Side-chain swaps in a minibinder against a Streptomyces DUF6907 protein

The target is a DUF6907 domain-containing protein from Streptomyces.

Target sequence: MSTPRTITIPTADHGDVQVTEPDWCTADHTGEAYREDIEHTGAETHLVVFTACHGPVRTLPIGFLWRPFSPTNNQIMATLLMADDWHELDPAALTRAADSLTGHATTLRVYARQLNELQAHGGENQ

Starting binder: SEEIEEKVEEFENVLDDNVERFIKKQGKNLEESSVKRLVKKMERPSDRFLEFAEDEVSKEELEEIAEILKEKLEELAEILEEALKQ

This is the structural model for those sequences.
């Protein structure tokens, strides 16, 4: 059982706000100017793809996100950096993203098989 | 009006202060994912400021304020990207 932490976050509209952090939060809470924008973010997990020229490439960080004082959405969400922007996903949307990534992995394997065939026969006029 | 202009300036100063503190706190640990998150974080309070201003000013003045805030967010994003290249 983790011990809850209480931190103080300065805000422009409510002065210093005392906030209890969930145990998964690793945020340093810089950049939150207003109380309703206070957010918790967890540790990020990356997809690692090994490449010949650049070795391991880290991409698609995923983590948890929660804005406890948000009037529009105060539920814990997943957040995923994709296409140069952070996207917020509920459990159903995250599952659909996982399904899409699984499908793409299948496609990569199809390309790998085709690439083997092309490399074996690509210099031949057959 | 002079009162709304002063509030716009105060809001811009809040954003400036947040970016300055962020860069100082991150130092050498500044990462692209964190920069993109801060940029995203500043959009929400900017949208709320425009909602507040909508009831206080003419439509033409609101459009001018929206452009000012958009340019400010772009400026801060550029500052963050330059800091990332250190």
């Amino acid at each position: 059982m983790s011990t809850p932490r209480t931190i103080t976050i300065p805000t422009a509209d409510h002065g210093d706000v005392q906030v209890t952090e969930p145990d998964w939060c690793t945020a340093d809470h810089t950049g939150e100017a207003y109380r309703e924008d206070i957010e918790h973010t967890g540790a990020e997990t990356h997809l690692v793809v090994f490449t010949a020229c650049h070795g391991p490439v880290r991409t698609l960080p995923i983590g948890f996100l929660w804005r406890p004082f948000s009037p529009t959405n105060n539920q814990i969400m997943a957040t995923l950096l994709m296409a140069d922007d952070w996207h917020e996903l509920d459990p159903a949307a995250l599952t659909r993203a996982a399904d899409s990534l699984t499908g793409h992995a299948t496609t990569l394997r199809v390309y790998a098989r085709q690439l083997n065939e092309l490399q074996a026969h690509g210099g031949e006029n057959q | 009006s002079e009162e709304i202009e002063e509030k716009v300036e105060e809001f811009e100063n809040v954003l400036d202060d947040n970016v300055e503190r962020f860069i100082k706190k991150q130092g050498k640990n500044l990462e692209e994912s964190s920069v993109k998150r801060l940029v995203k974080k500043m959009e929400r309070p900017s949208d709320r400021f425009l909602e507040f201003a909508e009831d206080e000013v003419s439509k033409e003045e609101l459009e001018e304020i929206a452009e000012i805030l958009k340019e400010k967010l772009e400026e801060l994003a550029e500052i963050l990207e330059e800091a990332l290249k250190q």

Every structure and outcome here is a computer prediction, with no binding measured.

Trial 1. The binder's Phe22 goes to Ile, Ser33 to Tyr and Arg44 to Gln. The design ranks far lower than the start, which remains the parent. Originally, Ser33 makes a backbone hydrogen bond with target Trp86, Arg44 forms a salt bridge with target Asp37, and Phe22 grazes target Thr30. The variant cannot be placed reliably on the target, so there are no new contacts to compare.

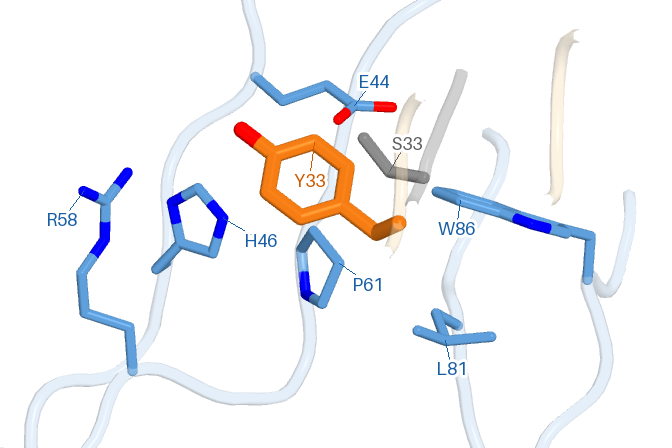
Ser33 to Tyr near target Glu44, Pro61 and Trp86, with the old side chain gray, the new one orange and target residues blue. Each close-up shows one of several predicted models, with close polar atoms joined by dashes; the discussion ignores those that don't recur across predictions.

Trial 2. Val14 to Phe, Pro45 to Met and Phe52 to His go in together. The modelled interface improves, making this the parent. On the target, position 14 shifts from Ala12 and Tyr34 to Gly31 and Ala33. Met45 moves from Tyr34 to Ala33, while His52 meets Tyr34, where Phe52 had no lasting partner. Binder Arg21 and Lys25 also gain polar contacts with target Thr30 and Asp28, respectively. Better coverage of this loop may explain the gain, and replacing proline may steady helix 2, but no swap is isolated.

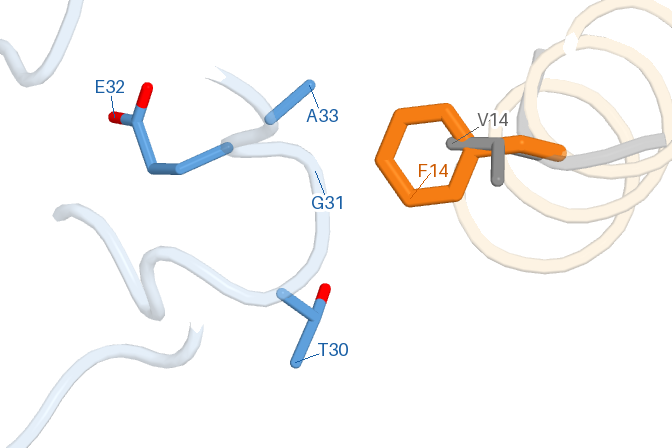
Val14 to Phe beside target Gly31 and Ala33, with the old binder overlaid on the new pose.

Trial 3. Next come Arg21 to Tyr and Met45 to Val. The pair is expected to help, and both are carried forward. Arg21 in helix 1 had hydrogen-bonded to target Thr30; tyrosine rests against that residue and bonds to target Asp28 instead. Val45 trades target Ala33 for Tyr34. A ring with a hydroxyl plausibly suits this partly polar loop, though either swap could be responsible.

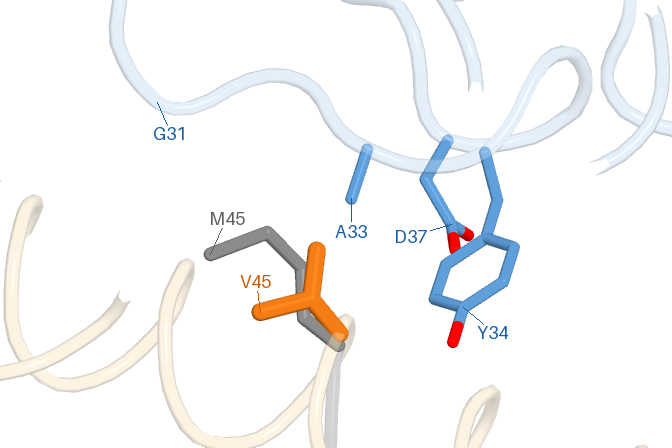
Met45 to Val beside target Ala33 and Tyr34.

Trial 4. With Ser33 to Ala and Arg44 to His, the design ranks lower than the parent. Ala33 keeps the backbone bond to target Trp86 but has no hydroxyl to bond with target Glu44. Arg44 lay against target Asp37 and Arg67, whereas the shorter histidine only brushes Asp37. Either loss could matter.

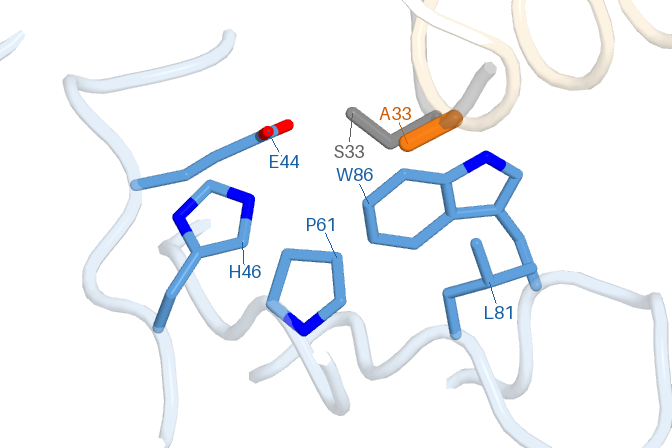
Ser33 to Ala near target Glu44 and Trp86.

Trial 5. Val35 to Ala and Ala53 to Leu leave the ranking about level, and the parent stays. Neither helix 2 position has a stable target contact before or after, which probably explains the tolerance.

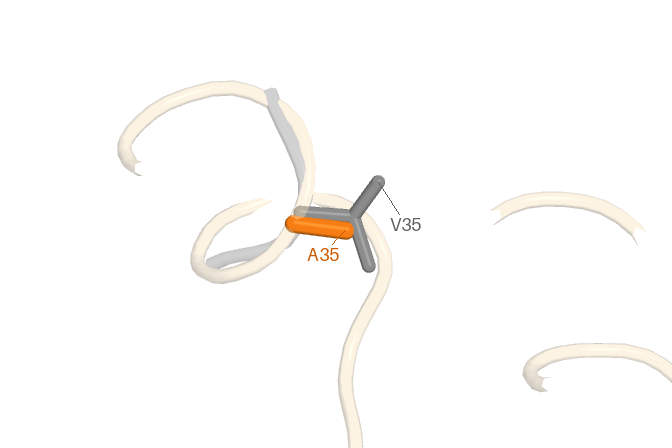
Val35 to Ala, with no target residue close enough to show.

Trial 6. This trial combines Asn18 to Asp, Lys40 to Arg and Arg44 to Thr. The modelled interface deteriorates. Arg40 keeps the salt bridge to target Asp85 and adds contacts with Trp86, and position 18 still just skims the target. Thr44 keeps target Asp37 but no longer reaches Arg67. The lost reach, or the added negative charge facing an acidic target, may outweigh what Arg40 adds.

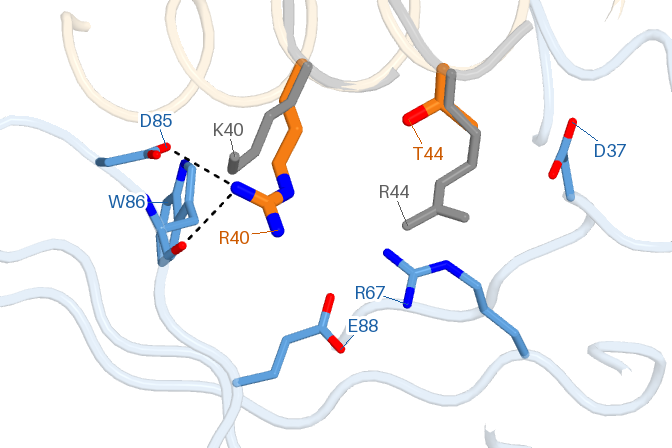
Lys40 to Arg and Arg44 to Thr among target Asp37, Arg67, Asp85 and Trp86.

Trial 7. Tyr21 reverts to Arg, alongside Arg44 to His. Together they are expected to hurt badly. Arg21 loses the hydrogen bond to target Asp28 and hardly reaches Thr30. His44 bonds to target Asp37 but gives up Arg67. The drop exceeds that of trial 4, which also had His44, suggesting that Tyr21 matters.

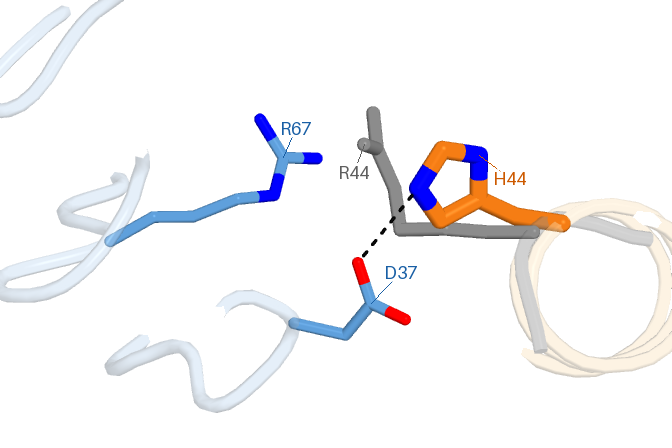
Arg44 to His beside target Asp37 and Arg67.

Trial 8. Glu6 to Arg, on its own, makes no real difference to the ranking and is not kept. Neither side chain engages the target from this early part of helix 1, so the charge reversal seems too remote to count.

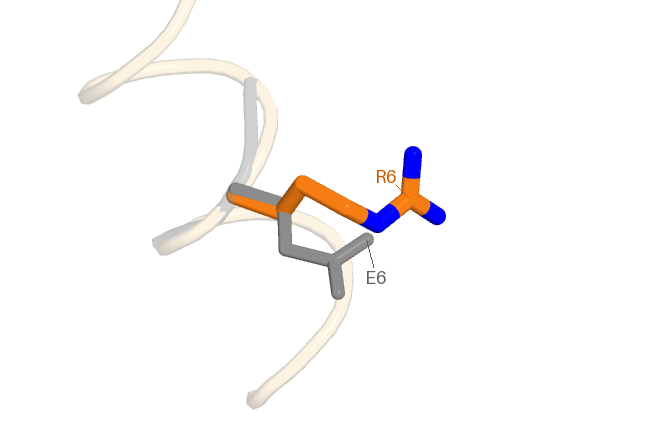
Glu6 to Arg, with no target residue within drawing range.

Trial 9. The swaps are Phe14 to Tyr, Asn18 to Leu and Phe49 to Ile, and the result ranks lower. Leu18 sits more closely against target Thr30 and Gly31, but Tyr14 only grazes the Gly31 and Ala33 surface that phenylalanine covered. Position 49 stays marginal, and binder Tyr21 loses its bond to target Asp28. The extra hydroxyl may fit poorly against this loop, though it is not tested alone.

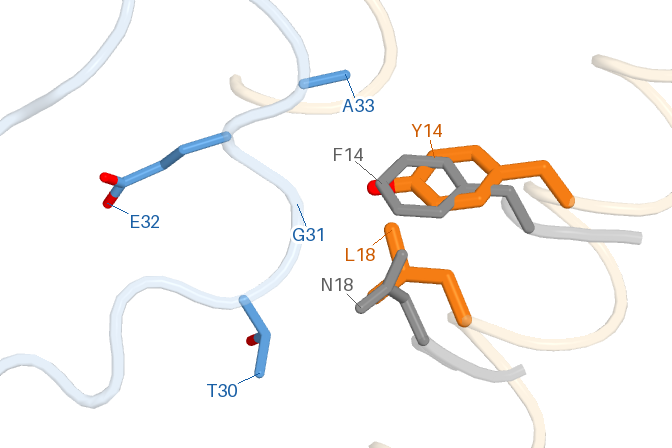
Phe14 to Tyr and Asn18 to Leu along target Thr30 to Ala33.

Trial 10. Helix 2 takes Lys36 to Trp, Arg37 to Tyr and Val45 to Met. The modelled interface deteriorates sharply. Trp36 extends its contacts from target Leu81 and Asp84 to Asp85 and Trp86, and Met45 adds target Ala33. Tyr37 bonds to target Glu39 but gives up arginine's salt bridge to Glu44 and hydrogen bond to Thr79. Binder Ser33 also loses target Trp86, and binder Lys40 its bridge to Asp85. Bulky neutral rings seem a poor substitute for flexible cations on this acidic patch.

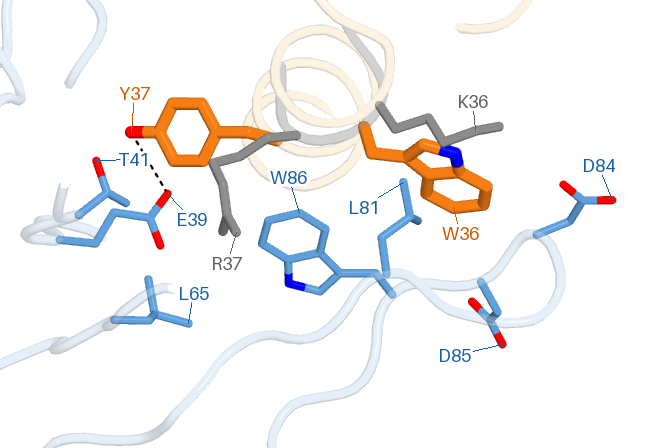
Arg37 to Tyr and Lys36 to Trp near target Glu39, Leu81, Asp84 and Trp86.

Trial 11. Met42 to Ser is expected to hurt. Neither residue holds a target contact, so the effect looks indirect. Binder Arg37 loses its bridge to target Glu44, and binder Val45 slides from target Tyr34 to Ala33. Methionine may support the binder's own fold in a way that small, polar serine cannot.

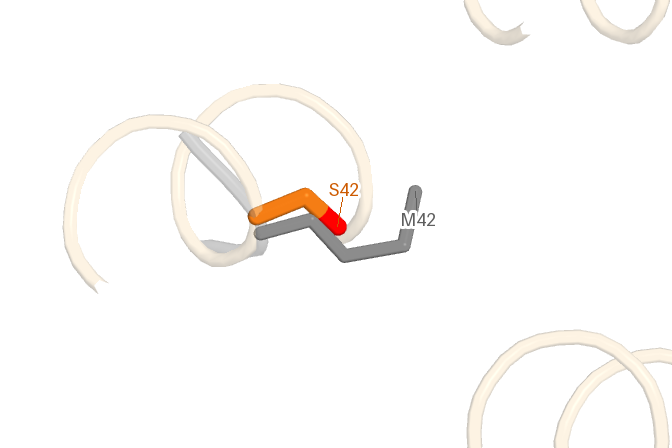
Met42 to Ser, with no target residue near enough to draw.

Trial 12. Tyr21 to Trp, Glu31 to Asp and Phe49 to Leu give a design that ranks lower. Trp21 preserves the contacts with target Asp28 and Thr30, and position 49 still only skims target Tyr34. In the binder's loop, the shorter Asp31 loses glutamate's salt bridge to target Arg58. Binder Ser33 and Arg37 also lose hydrogen bonds, so the larger ring cannot be singled out.

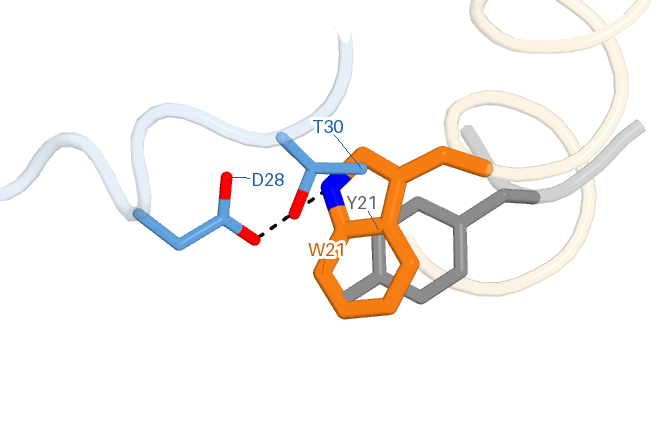
Tyr21 to Trp beside target Asp28 and Thr30.

Trial 13. After Lys36 to Tyr and His52 to Leu, the design ranks far lower. Tyr36 keeps target Leu81, bonds to the backbone of Asp84 and reaches Trp86, while binder Ser33 loses its hold on Trp86. Leu52 keeps target Tyr34 but drops Asp13. As in trial 10, a ring at 36 may displace Ser33, although both trials include other swaps.

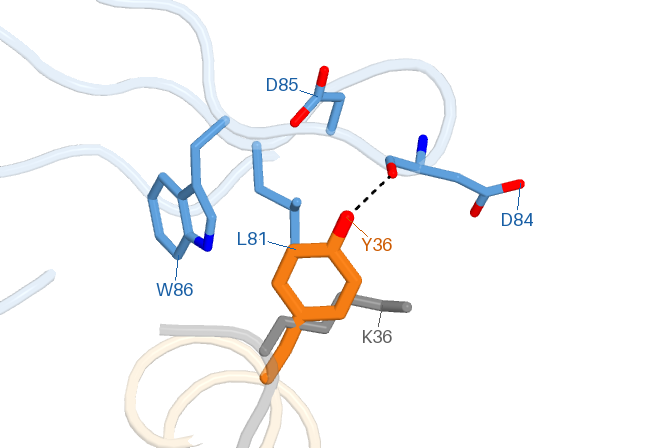
Lys36 to Tyr near target Leu81, Asp84 and Trp86.

Trial 14. Lys41 to Met leaves the modelled interface about as good as before, and the parent keeps lysine. The salt bridge to target Glu32 and the hydrogen bond to the Asp37 backbone disappear, but methionine lies along target Gly31, Glu32, Asp37 and Glu39. Broader surface contact apparently offsets the lost charge.

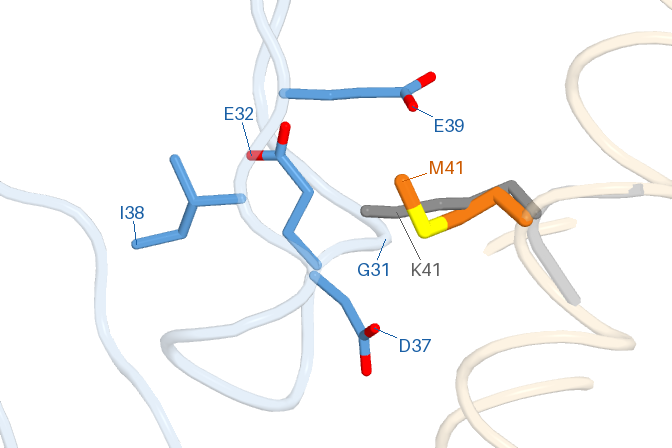
Lys41 to Met among target Gly31, Glu32, Asp37 and Glu39.

Trial 15. The single swap Arg48 to Lys is expected to hurt. Arginine forms salt bridges with both target Glu36 and Asp37 while lying against Tyr34. Lysine keeps Tyr34 and Glu36 but loses Asp37. The charge is unchanged, so the likely advantage is arginine's broad guanidinium group, which can span two carboxylates.

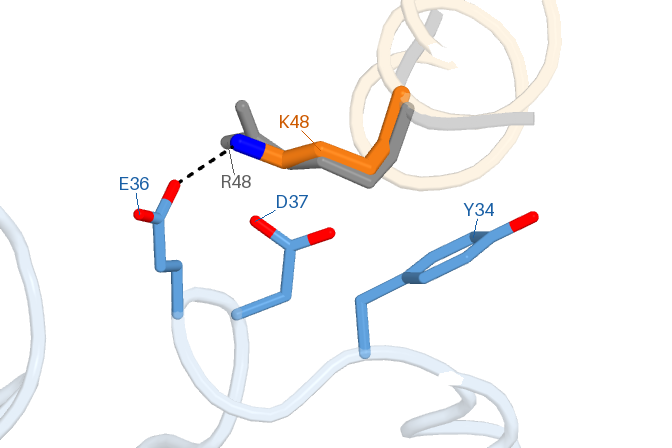
Arg48 to Lys beside target Tyr34, Glu36 and Asp37.

Trial 16. With Phe22 to Leu, the modelled interface improves, and the swap is kept. Neither side chain has a lasting target contact, so direct contacts do not explain the gain. Binder Tyr21 now also rests against target Asp28, and binder Val45 adds target Ala33, perhaps because the helices settle slightly differently.

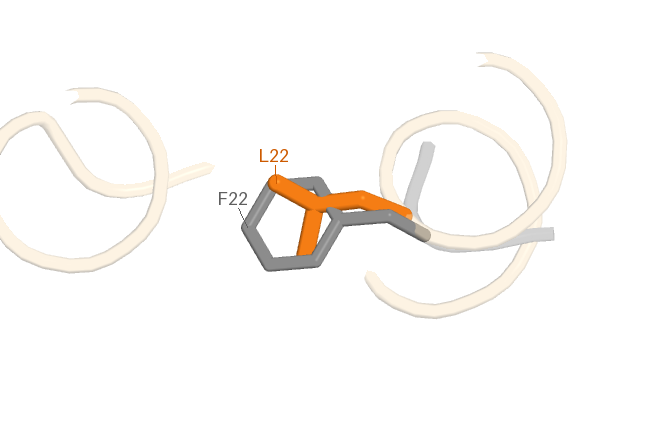
Phe22 to Leu, with no target residue close enough to appear.

The best design comes from trial 16 and ranks far higher than the start, with a confidently predicted interface. It carries Val14 to Phe, Arg21 to Tyr, Phe22 to Leu, Pro45 to Val and Phe52 to His.

Final binder: SEEIEEKVEEFENFLDDNVEYLIKKQGKNLEESSVKRLVKKMERVSDRFLEHAEDEVSKEELEEIAEILKEKLEELAEILEEALKQ

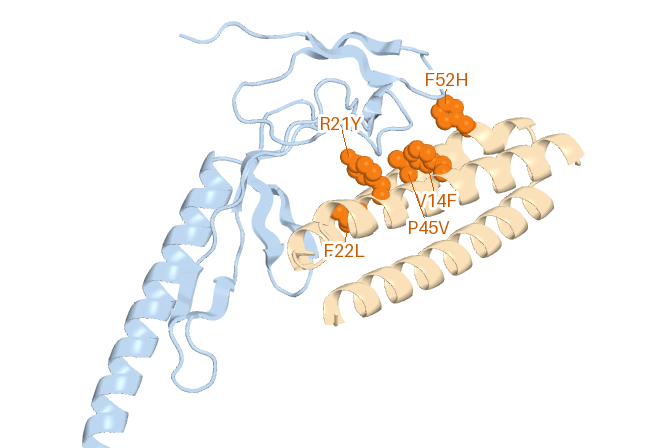
The whole final complex, with the target pale blue, the binder pale orange and side chains that differ from the start as orange spheres.

For this target, the predictions favor long, positive side chains along helix 2: binder Lys36, Arg37 and Lys40 facing target Asp84, Glu44 and Asp85, and binder Arg48 spanning target Glu36 and Asp37. Arg48 has the clearest support, while position 41 accepts either lysine or methionine. They also favor a small, polar Ser33 beside target Trp86, and cover for the target's Asp28 to Tyr34 loop from binder Phe14, Tyr21, Val45 and His52, though none of these is tested alone. Away from the interface, Leu22 and Met42 are preferred.

The models argue against lysine at 48 and serine at 42. Less certainly, since they come with other swaps, they disfavor aromatic rings at 33, 36 and 37 and shorter replacements for Arg44.